Biochemist: The target is a coil containing protein from unclassified Caudoviricetes: MNNPIYDLDELSITWQRIVSCSKGELSNALYKGVTDKLSSNMVKYLEGYEYDIDELSKSYQRIASVSGSDHKLSKLLLSKISEQL

The starting antibody Fv, numbered sequentially along each chain, is: VH: EVQLQESGPSLVKPSQTLSLTCSVTGDSNIKSSYSWIRKFPGNKLEYMGYISYYGNIFYHPSLKSRISITRDTSKNQYYLQLNSVTTEDTATYYCARGILKYWGQGTSVTVSS VL: DIVLTQSPATLSVTPGDSVSLSCRASQSVSNRLHWYQQKSHESPRLLIKYISKLESGIPSRFSGSGSGTDFTLSINSVETEDFGMYFCQQAQSLPKTFGGGTKLEIK

The predicted pose of the binder on its target:
């Protein structure tokens, strides 16, 4: 294999689930560790691989809905969308 | 509109280091990655690697021992170094942005004694 | 590396002809297949991204189709400005790779 391209759809759904559900259920340290790891991975994949505008737009809506449009991931997704327009 | 321009020597001797600069003007708030690509005699294109907005780097495995891609974000310049060149490195070198939509004009480099 | 094989290597046509250029990948590239034109002494120019999405400013006589491993660039009614080299490029895996090119030339 094994160098699969992560499905951006799955990554953004996972982010949404973790941020929405776990903030009240995880210690601050564990929450930060998980979200930092997910954020790092999403940045690495968004910068290393290509996603079409439909994939990017869907992921943007998910990230922005729970983390806001000013979040690092939201801004990166918008930048990738702008590159394709 | 963004514009890219490569600069550097057109002639390099074998075993020396090839150093090229990509100067970017007309940039915006877009968080782009910048790539180096070369075209050999005979129209073969080779993707050499990239440096991303957040500093992630990729090098083509066949070049990994000899290549360095760096940048100076204050100057909006991106740099390619290729060590220990041989005549096989004779090519036109390009920098490109994003999904390889914006390309520089290219700079021709000959490696010869 | 994913190898992209373009055929034919050279295609000789008269202006007004319609043509199709082939690109085949050694493994699936999903929808991450792009087409470029390169004329003598110029940089590559992006024509079509993600198989079939026409880049801004590119004439509508260009179109792309295909999926997975088999891709086609079509030019409906070739114009004199269309002669030159055509390359496909995949972005499914690193390193990104290019096909060997098809030279479109006047008959």
């Amino acid at each position: 294999m094994n160098n699969p391209i992560y499905d951006l759809d799955e990554l953004s759904i996972t982010w949404q689930r973790i941020v929405s559900c776990s903030k009240g259920e995880l210690s601050n340290a564990l929450y930060k560790g998980v979200t930092d790891k997910l954020s790092s991975n999403m940045v690495k994949y968004l910068e290393g691989y290509e996603y079409d505008i439909d994939e990017l737009s869907k992921s943007y809506q998910r990230i922005a809905s729970v983390s806001g449009s000013d979040h690092k991931l939201s801004k990166l997704l918008l930048s990738k969308i702008s590159e394709q327009l | 509109e963004v514009q890219l321009q490569e600069s550097g020597p057109s002639l390099v001797k074998p075993s020396q280091t090839l150093s090229l600069t990509c100067s970017v003007t007309g940039d915006s708030n877009i968080k782009s990655s910048y790539s180096w690509i070369r075209k050999f005699p005979g129209n073969k294109l080779e993707y050499m690697g990239y440096i991303s907005y957040y500093g992630n780097i990729f090098y083509h495995p066949s070049l990994k021992s000899r290549i360095s891609i760096t940048r100076d974000t204050s100057k909006n310049q991106y740099y390619l170094q290729l060590n220990s060149v041989t005549t096989e490195d004779t090519a036109t070198y390009y920098c490109a942005r994003g999904i390889l939509k914006y390309w520089g004009q290219g700079t021709s480099v000959t490696v010869s004694s | 590396d994913i190898v992209l094989t373009q055929s034919p290597a050279t295609l000789s046509v008269t202006p007004g002809d319609s043509v199709s250029l082939s690109c085949r990948a050694s493994q699936s590239v999903s929808n991450r297949l792009h087409w470029y034109q390169q004329k003598s002494h110029e940089s590559p120019r992006l024509l079509i991204k993600y198989i079939s999405k026409l880049e801004s400013g590119i004439p509508s006589r260009f179109s792309g189709s295909g999926s997975g491993t088999d891709f086609t660039l079509s030019i409906n009614s070739v114009e004199t400005e269309d002669f030159g080299m055509y390359f496909c490029q995949q972005a499914q895996s690193l390193p990104k790779t290019f096909g060997g090119g098809t030279k479109l030339e006047i008959k």

Structural biologist: Every structure and outcome here is a computed prediction, not a lab measurement.

Biochemist: Describe the change in predicted affinity from H:Lys31→Arg, in the heavy chain's CDR-H1.

Structural biologist: It falls sharply. The lysine lies against target Lys75, Leu76 and Ser79, whereas arginine keeps only the backbone hydrogen bond to Ser79. CDR-H2 also loosens, and new contacts elsewhere don't compensate. The charge is unchanged, so the broader tip probably fits this helix poorly.

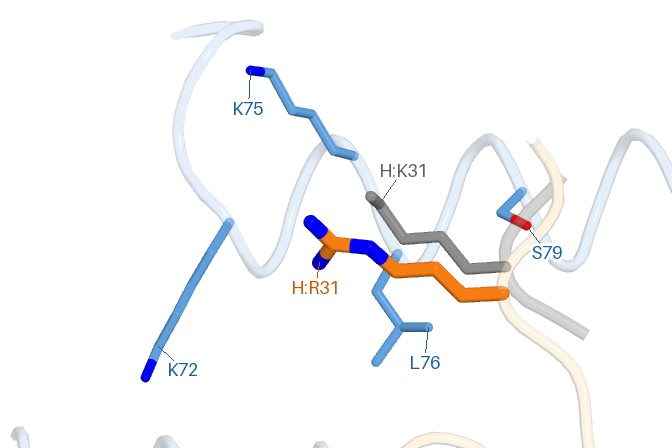
H:Lys31→Arg near target Lys75, Leu76 and Ser79, with the old side chain gray, the new one orange and the target blue. The close-ups each come from a single predicted structure, whose polar contacts are dashed; the description keeps to bonds found in a majority of the models.

Biochemist: Is L:Pro95→Gln, in the light chain's CDR-L3, likely to harm binding?

Structural biologist: No, it likely helps, and this becomes the baseline. Neither residue holds a lasting contact with the target. Next door, L:Leu94 gains packing on target Gly48, while L:Lys96 loses its salt bridge to Glu50. Removing proline's constraint may let the loop settle differently.

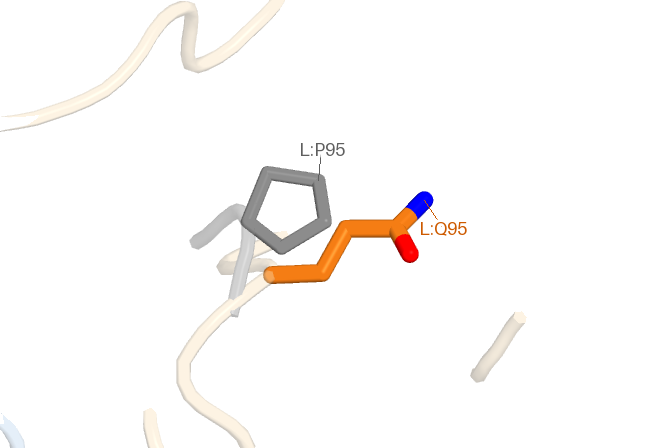
L:Pro95→Gln, with no target residue near enough to draw.

Biochemist: How would you describe the impact of H:Ser52→Asp + H:Tyr54→Val?

Structural biologist: Strongly negative, most likely, with no reliable pose predicted. In the baseline, both CDR-H2 residues hydrogen-bond to target Glu47, and the tyrosine also covers Val43, Lys72 and Leu76. Aspartate could repel Glu47, and valine has much less reach, but their effects can't be separated.

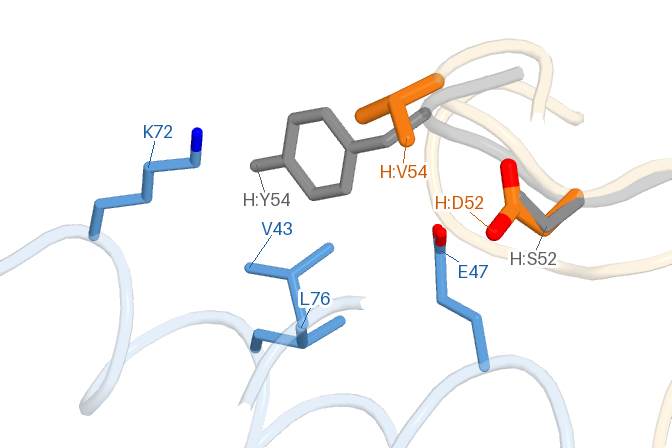
H:Ser52→Asp + H:Tyr54→Val overlaid on the baseline pose, near target Val43, Glu47, Lys72 and Leu76.

Biochemist: What happens to predicted affinity with H:Ser32→Asn + H:Ser52→Tyr + H:Tyr53→Glu?

Structural biologist: It drops steeply. Position 32 loses its hydrogen bond to target Glu83, and positions 52 and 53 lose theirs to Glu47. The new tyrosine reaches target Lys80, but CDR-H1 sheds packing along that helix. Added bulk and negative charge beside Glu47 are both plausible causes.

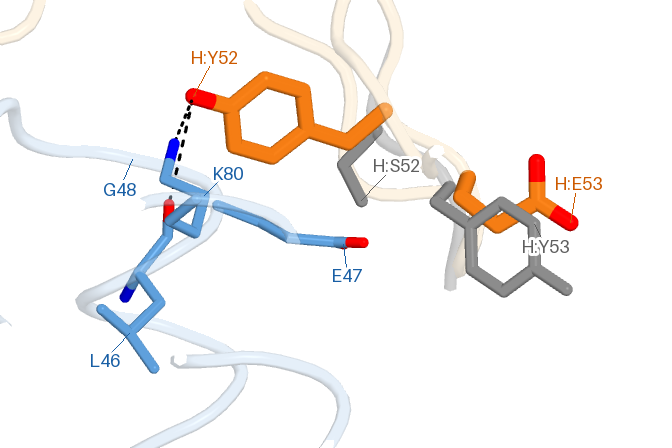
H:Ser52→Tyr and H:Tyr53→Glu near target Glu47, Gly48 and Lys80.

Biochemist: Would H:Tyr50→Asp + H:Ser52→Asn + L:Tyr50→Arg hurt binding?

Structural biologist: Yes, probably badly, as no convincing complex emerges. In the baseline, H:Tyr50 rests on target Gly48, H:Ser52 bonds to Glu47, and L:Tyr50 lies across Tyr51, Asp52 and Gln84. Trading both rings for charged groups may remove too much packing surface.

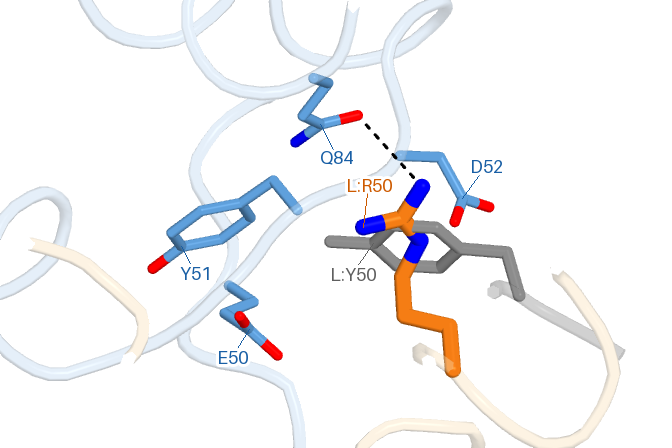
L:Tyr50→Arg near target Glu50, Tyr51, Asp52 and Gln84.

Biochemist: What impact would H:Ile30→Pro + L:Gln92→Phe have?

Structural biologist: A positive one, most likely, and both are carried forward. The glutamine only grazes target Tyr49, whereas phenylalanine packs against Pro4 near the target's N-terminus. Proline gives up the isoleucine's contacts with target Ser79 and Glu83. Aromatic rings pair well with proline rings, which may explain the gain, though neither replacement appears alone.

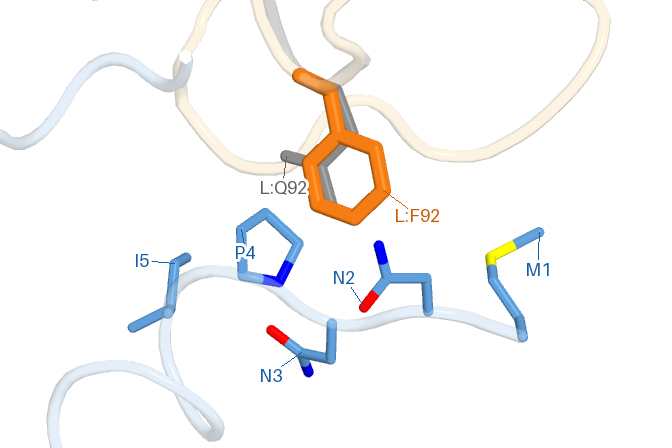
L:Gln92→Phe beside target Met1 through Ile5.

Biochemist: How does predicted affinity respond to H:Ser52→Lys + H:Tyr53→Arg + H:Asn56→Tyr?

Structural biologist: It plunges, and the antibody can't be placed with confidence. All three original residues hydrogen-bond to target Glu47, H:Tyr53 through its backbone. Positive charges might seem ideal beside a glutamate, but this site probably depends more on close fit.

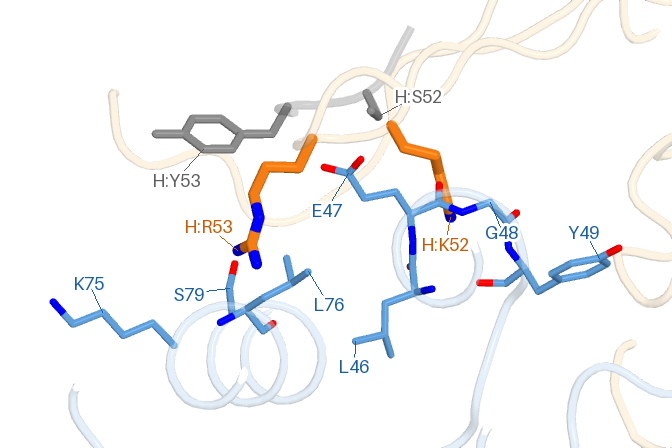
H:Ser52→Lys and H:Tyr53→Arg overlaid on the baseline pose, near target Leu46, Glu47 and Gly48.

Biochemist: Is H:Ser33→His + L:Ala91→Tyr + L:Phe92→Asn likely to be harmful?

Structural biologist: Yes, likely very harmful, again without a dependable pose. The serine bonds to the backbone of target Glu47, and the alanine sits against Glu50, so rings may crowd both spots. Asparagine also removes the aromatic partner of target Pro4.

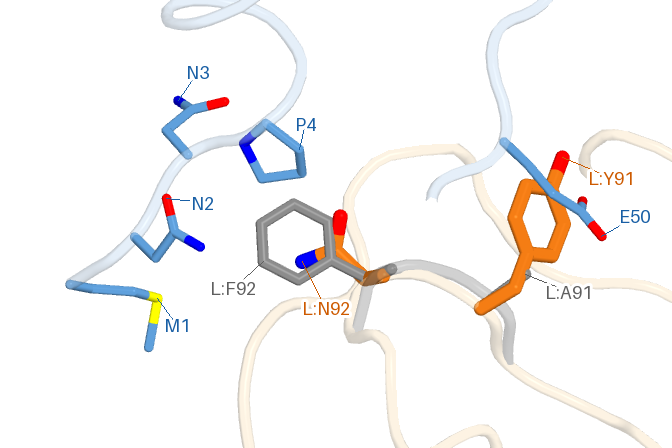
L:Ala91→Tyr and L:Phe92→Asn overlaid on the baseline pose, near target Pro4 and Glu50.

Biochemist: How would you rate the impact of H:Ser52→Thr + H:Ile99→Leu?

Structural biologist: Strongly negative, most likely. Threonine keeps the bond to target Glu47, and leucine in CDR-H3 still touches Glu50 while adding Gln84. Nearby, H:Ser33 loses its bond to Glu47 and H:Lys31 leaves Leu76, although other contacts form. These shifts don't clearly explain so large a loss.

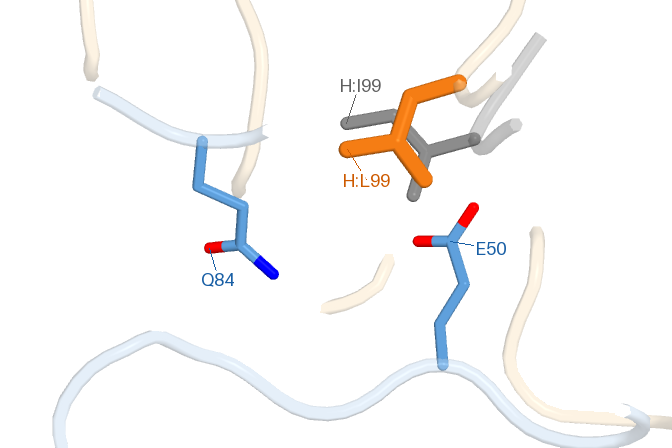
H:Ile99→Leu near target Glu50 and Gln84.

Biochemist: Describe the change in predicted affinity from H:Lys31→Tyr + H:Ser33→Thr + L:Tyr50→Trp.

Structural biologist: It rises, and all three join the baseline. H:Tyr31 lets go of target Lys75, keeps Leu76 and Ser79, and adds a backbone hydrogen bond to Lys80. Threonine preserves the bond to Glu47. In CDR-L2, tryptophan loses the bond to target Tyr51's backbone but retains the one to Gln84 and extends the packing to Glu50. L:Phe92 also engages target Ile5, while H:Ser32 releases Glu83. Broader aromatic surfaces may help, but the credit belongs to the set.

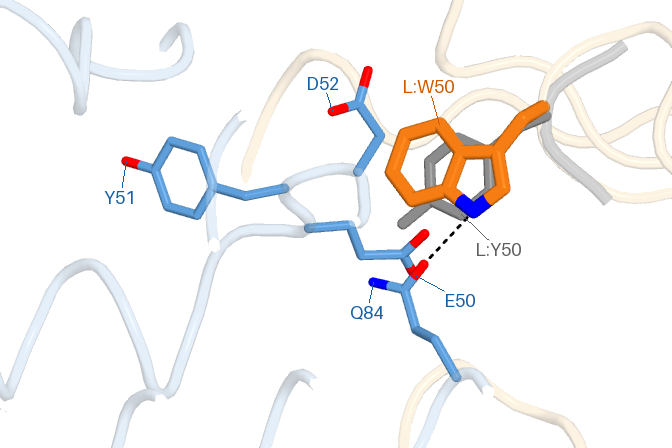
L:Tyr50→Trp near target Glu50, Tyr51, Asp52 and Gln84.

Biochemist: Is L:Lys49→Tyr + L:Leu94→Val likely to harm binding?

Structural biologist: Yes, likely so. The framework lysine bonds to the backbone of target Gln84, which tyrosine only brushes, and L:Trp50 loses Gln84 too. Valine keeps target Gly48 and Tyr49 but lacks leucine's packing and backbone bond with Asn3. The hold on both ends of the target seems to loosen.

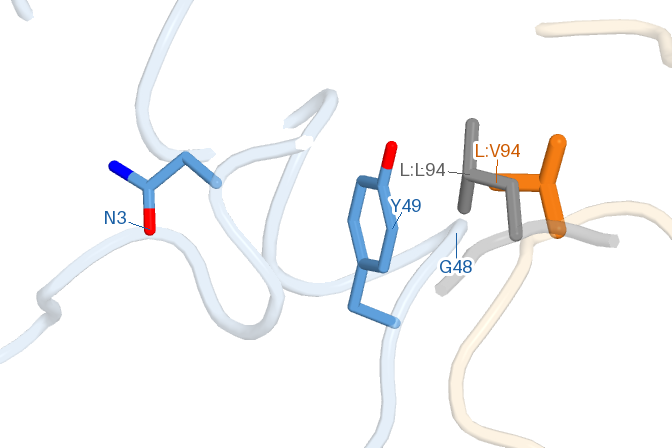
L:Leu94→Val near target Asn3, Gly48 and Tyr49.

Biochemist: What is the impact of L:Gln27→Leu?

Structural biologist: Negligible, most likely, so the baseline stands. This CDR-L1 glutamine hardly reaches target Asn2, and leucine finds no stable partner. The position seems too peripheral to matter much.

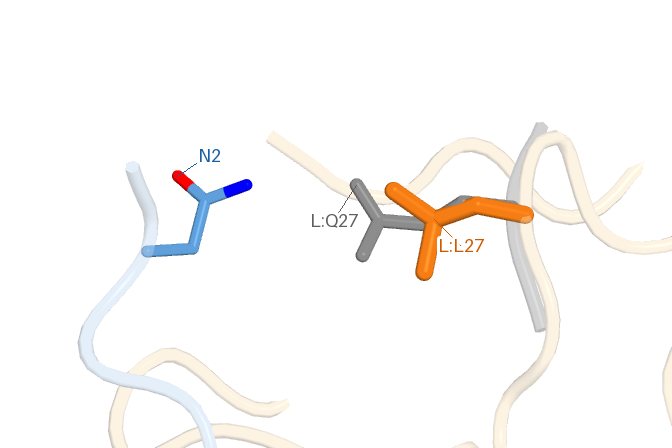
L:Gln27→Leu near target Asn2.

Biochemist: Where does predicted affinity go with H:Ser52→Ile?

Structural biologist: Far down, with no trustworthy pose. This time the position changes alone. Isoleucine is bulkier and lacks the hydroxyl that bonds to target Glu47. Since the mutant carrying threonine also fares badly, I infer that size matters as well as hydrogen bonding.

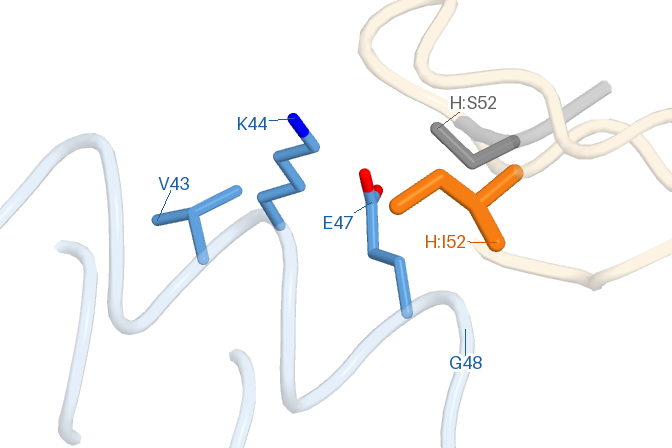
H:Ser52→Ile overlaid on the baseline pose, near target Val43, Lys44, Glu47 and Gly48.

Biochemist: Would H:Tyr54→Asn + H:Asn56→Tyr be harmful?

Structural biologist: Yes, probably. The new asparagine bonds to target Glu47, and the new tyrosine packs on Val43, Lys44 and Glu47. However, target Lys72 loses its ring, positions 53 and 56 stop bonding to Glu47, and L:Phe92 leaves Ile5. The ring and the amide don't appear interchangeable.

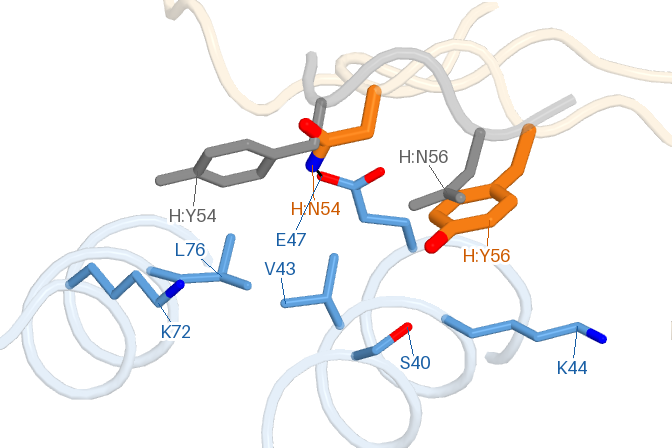
H:Tyr54→Asn + H:Asn56→Tyr near target Val43, Lys44, Glu47 and Lys72.

Biochemist: How would you describe the impact of H:Tyr53→Asp + H:Asn56→Ser?

Structural biologist: Negative, most likely. Serine still bonds to target Glu47 but no longer packs on Lys44. Aspartate loses the tyrosine's backbone bond to Glu47, perhaps through charge repulsion. L:Phe92 again loses target Ile5, and new CDR-H1 bonds to Ser82 and Glu83 don't make up the difference.

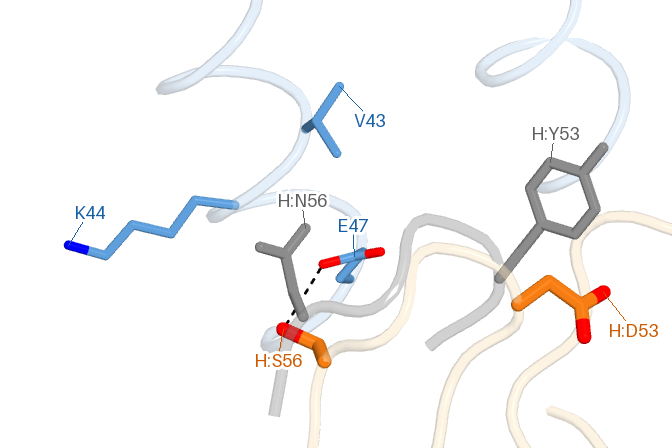
H:Tyr53→Asp + H:Asn56→Ser near target Val43, Lys44 and Glu47.

Biochemist: Which design comes out best overall?

Structural biologist: The one combining H:Ile30→Pro + H:Lys31→Tyr + H:Ser33→Thr + L:Tyr50→Trp + L:Gln92→Phe + L:Pro95→Gln. It is predicted to bind far better than the start, with a confidently modelled interface: VH: EVQLQESGPSLVKPSQTLSLTCSVTGDSNPYSTYSWIRKFPGNKLEYMGYISYYGNIFYHPSLKSRISITRDTSKNQYYLQLNSVTTEDTATYYCARGILKYWGQGTSVTVSS VL: DIVLTQSPATLSVTPGDSVSLSCRASQSVSNRLHWYQQKSHESPRLLIKWISKLESGIPSRFSGSGSGTDFTLSINSVETEDFGMYFCQQAFSLQKTFGGGTKLEIK

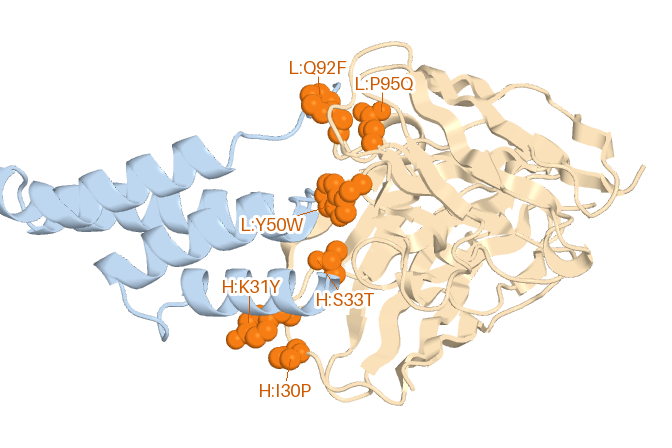
The whole final complex, with the target pale blue, the binder pale orange and the changed side chains as orange spheres.

Biochemist: What does this target want from a binder?

Structural biologist: The predictions favor a close polar fit around target Glu47, supplied by H:Thr33, H:Ser52, H:Asn56 and the backbones of H:Tyr53 and H:Tyr54. Target Glu50 is held by L:Arg32 and L:His34, with L:Ala91 and H:Ile99 packed alongside.

Around those anchors they favor aromatic surfaces: H:Tyr31 on target Leu76 and Ser79, H:Tyr50 on Gly48, H:Tyr54 on Val43 and Lys72, L:Trp50 across Glu50 to Asp52 and Gln84, and L:Phe92 on Pro4 and Ile5. L:Leu94 and L:Lys49 secure the target's two ends, and glutamine is preferred to proline at L:95.

They disfavor arginine at H:31 and every mutant that replaces H:Ser52. With less certainty, because those replacements come in groups, they also argue against new charges in CDR-H2, rings at H:33 or L:91, and smaller side chains at H:54 or L:94.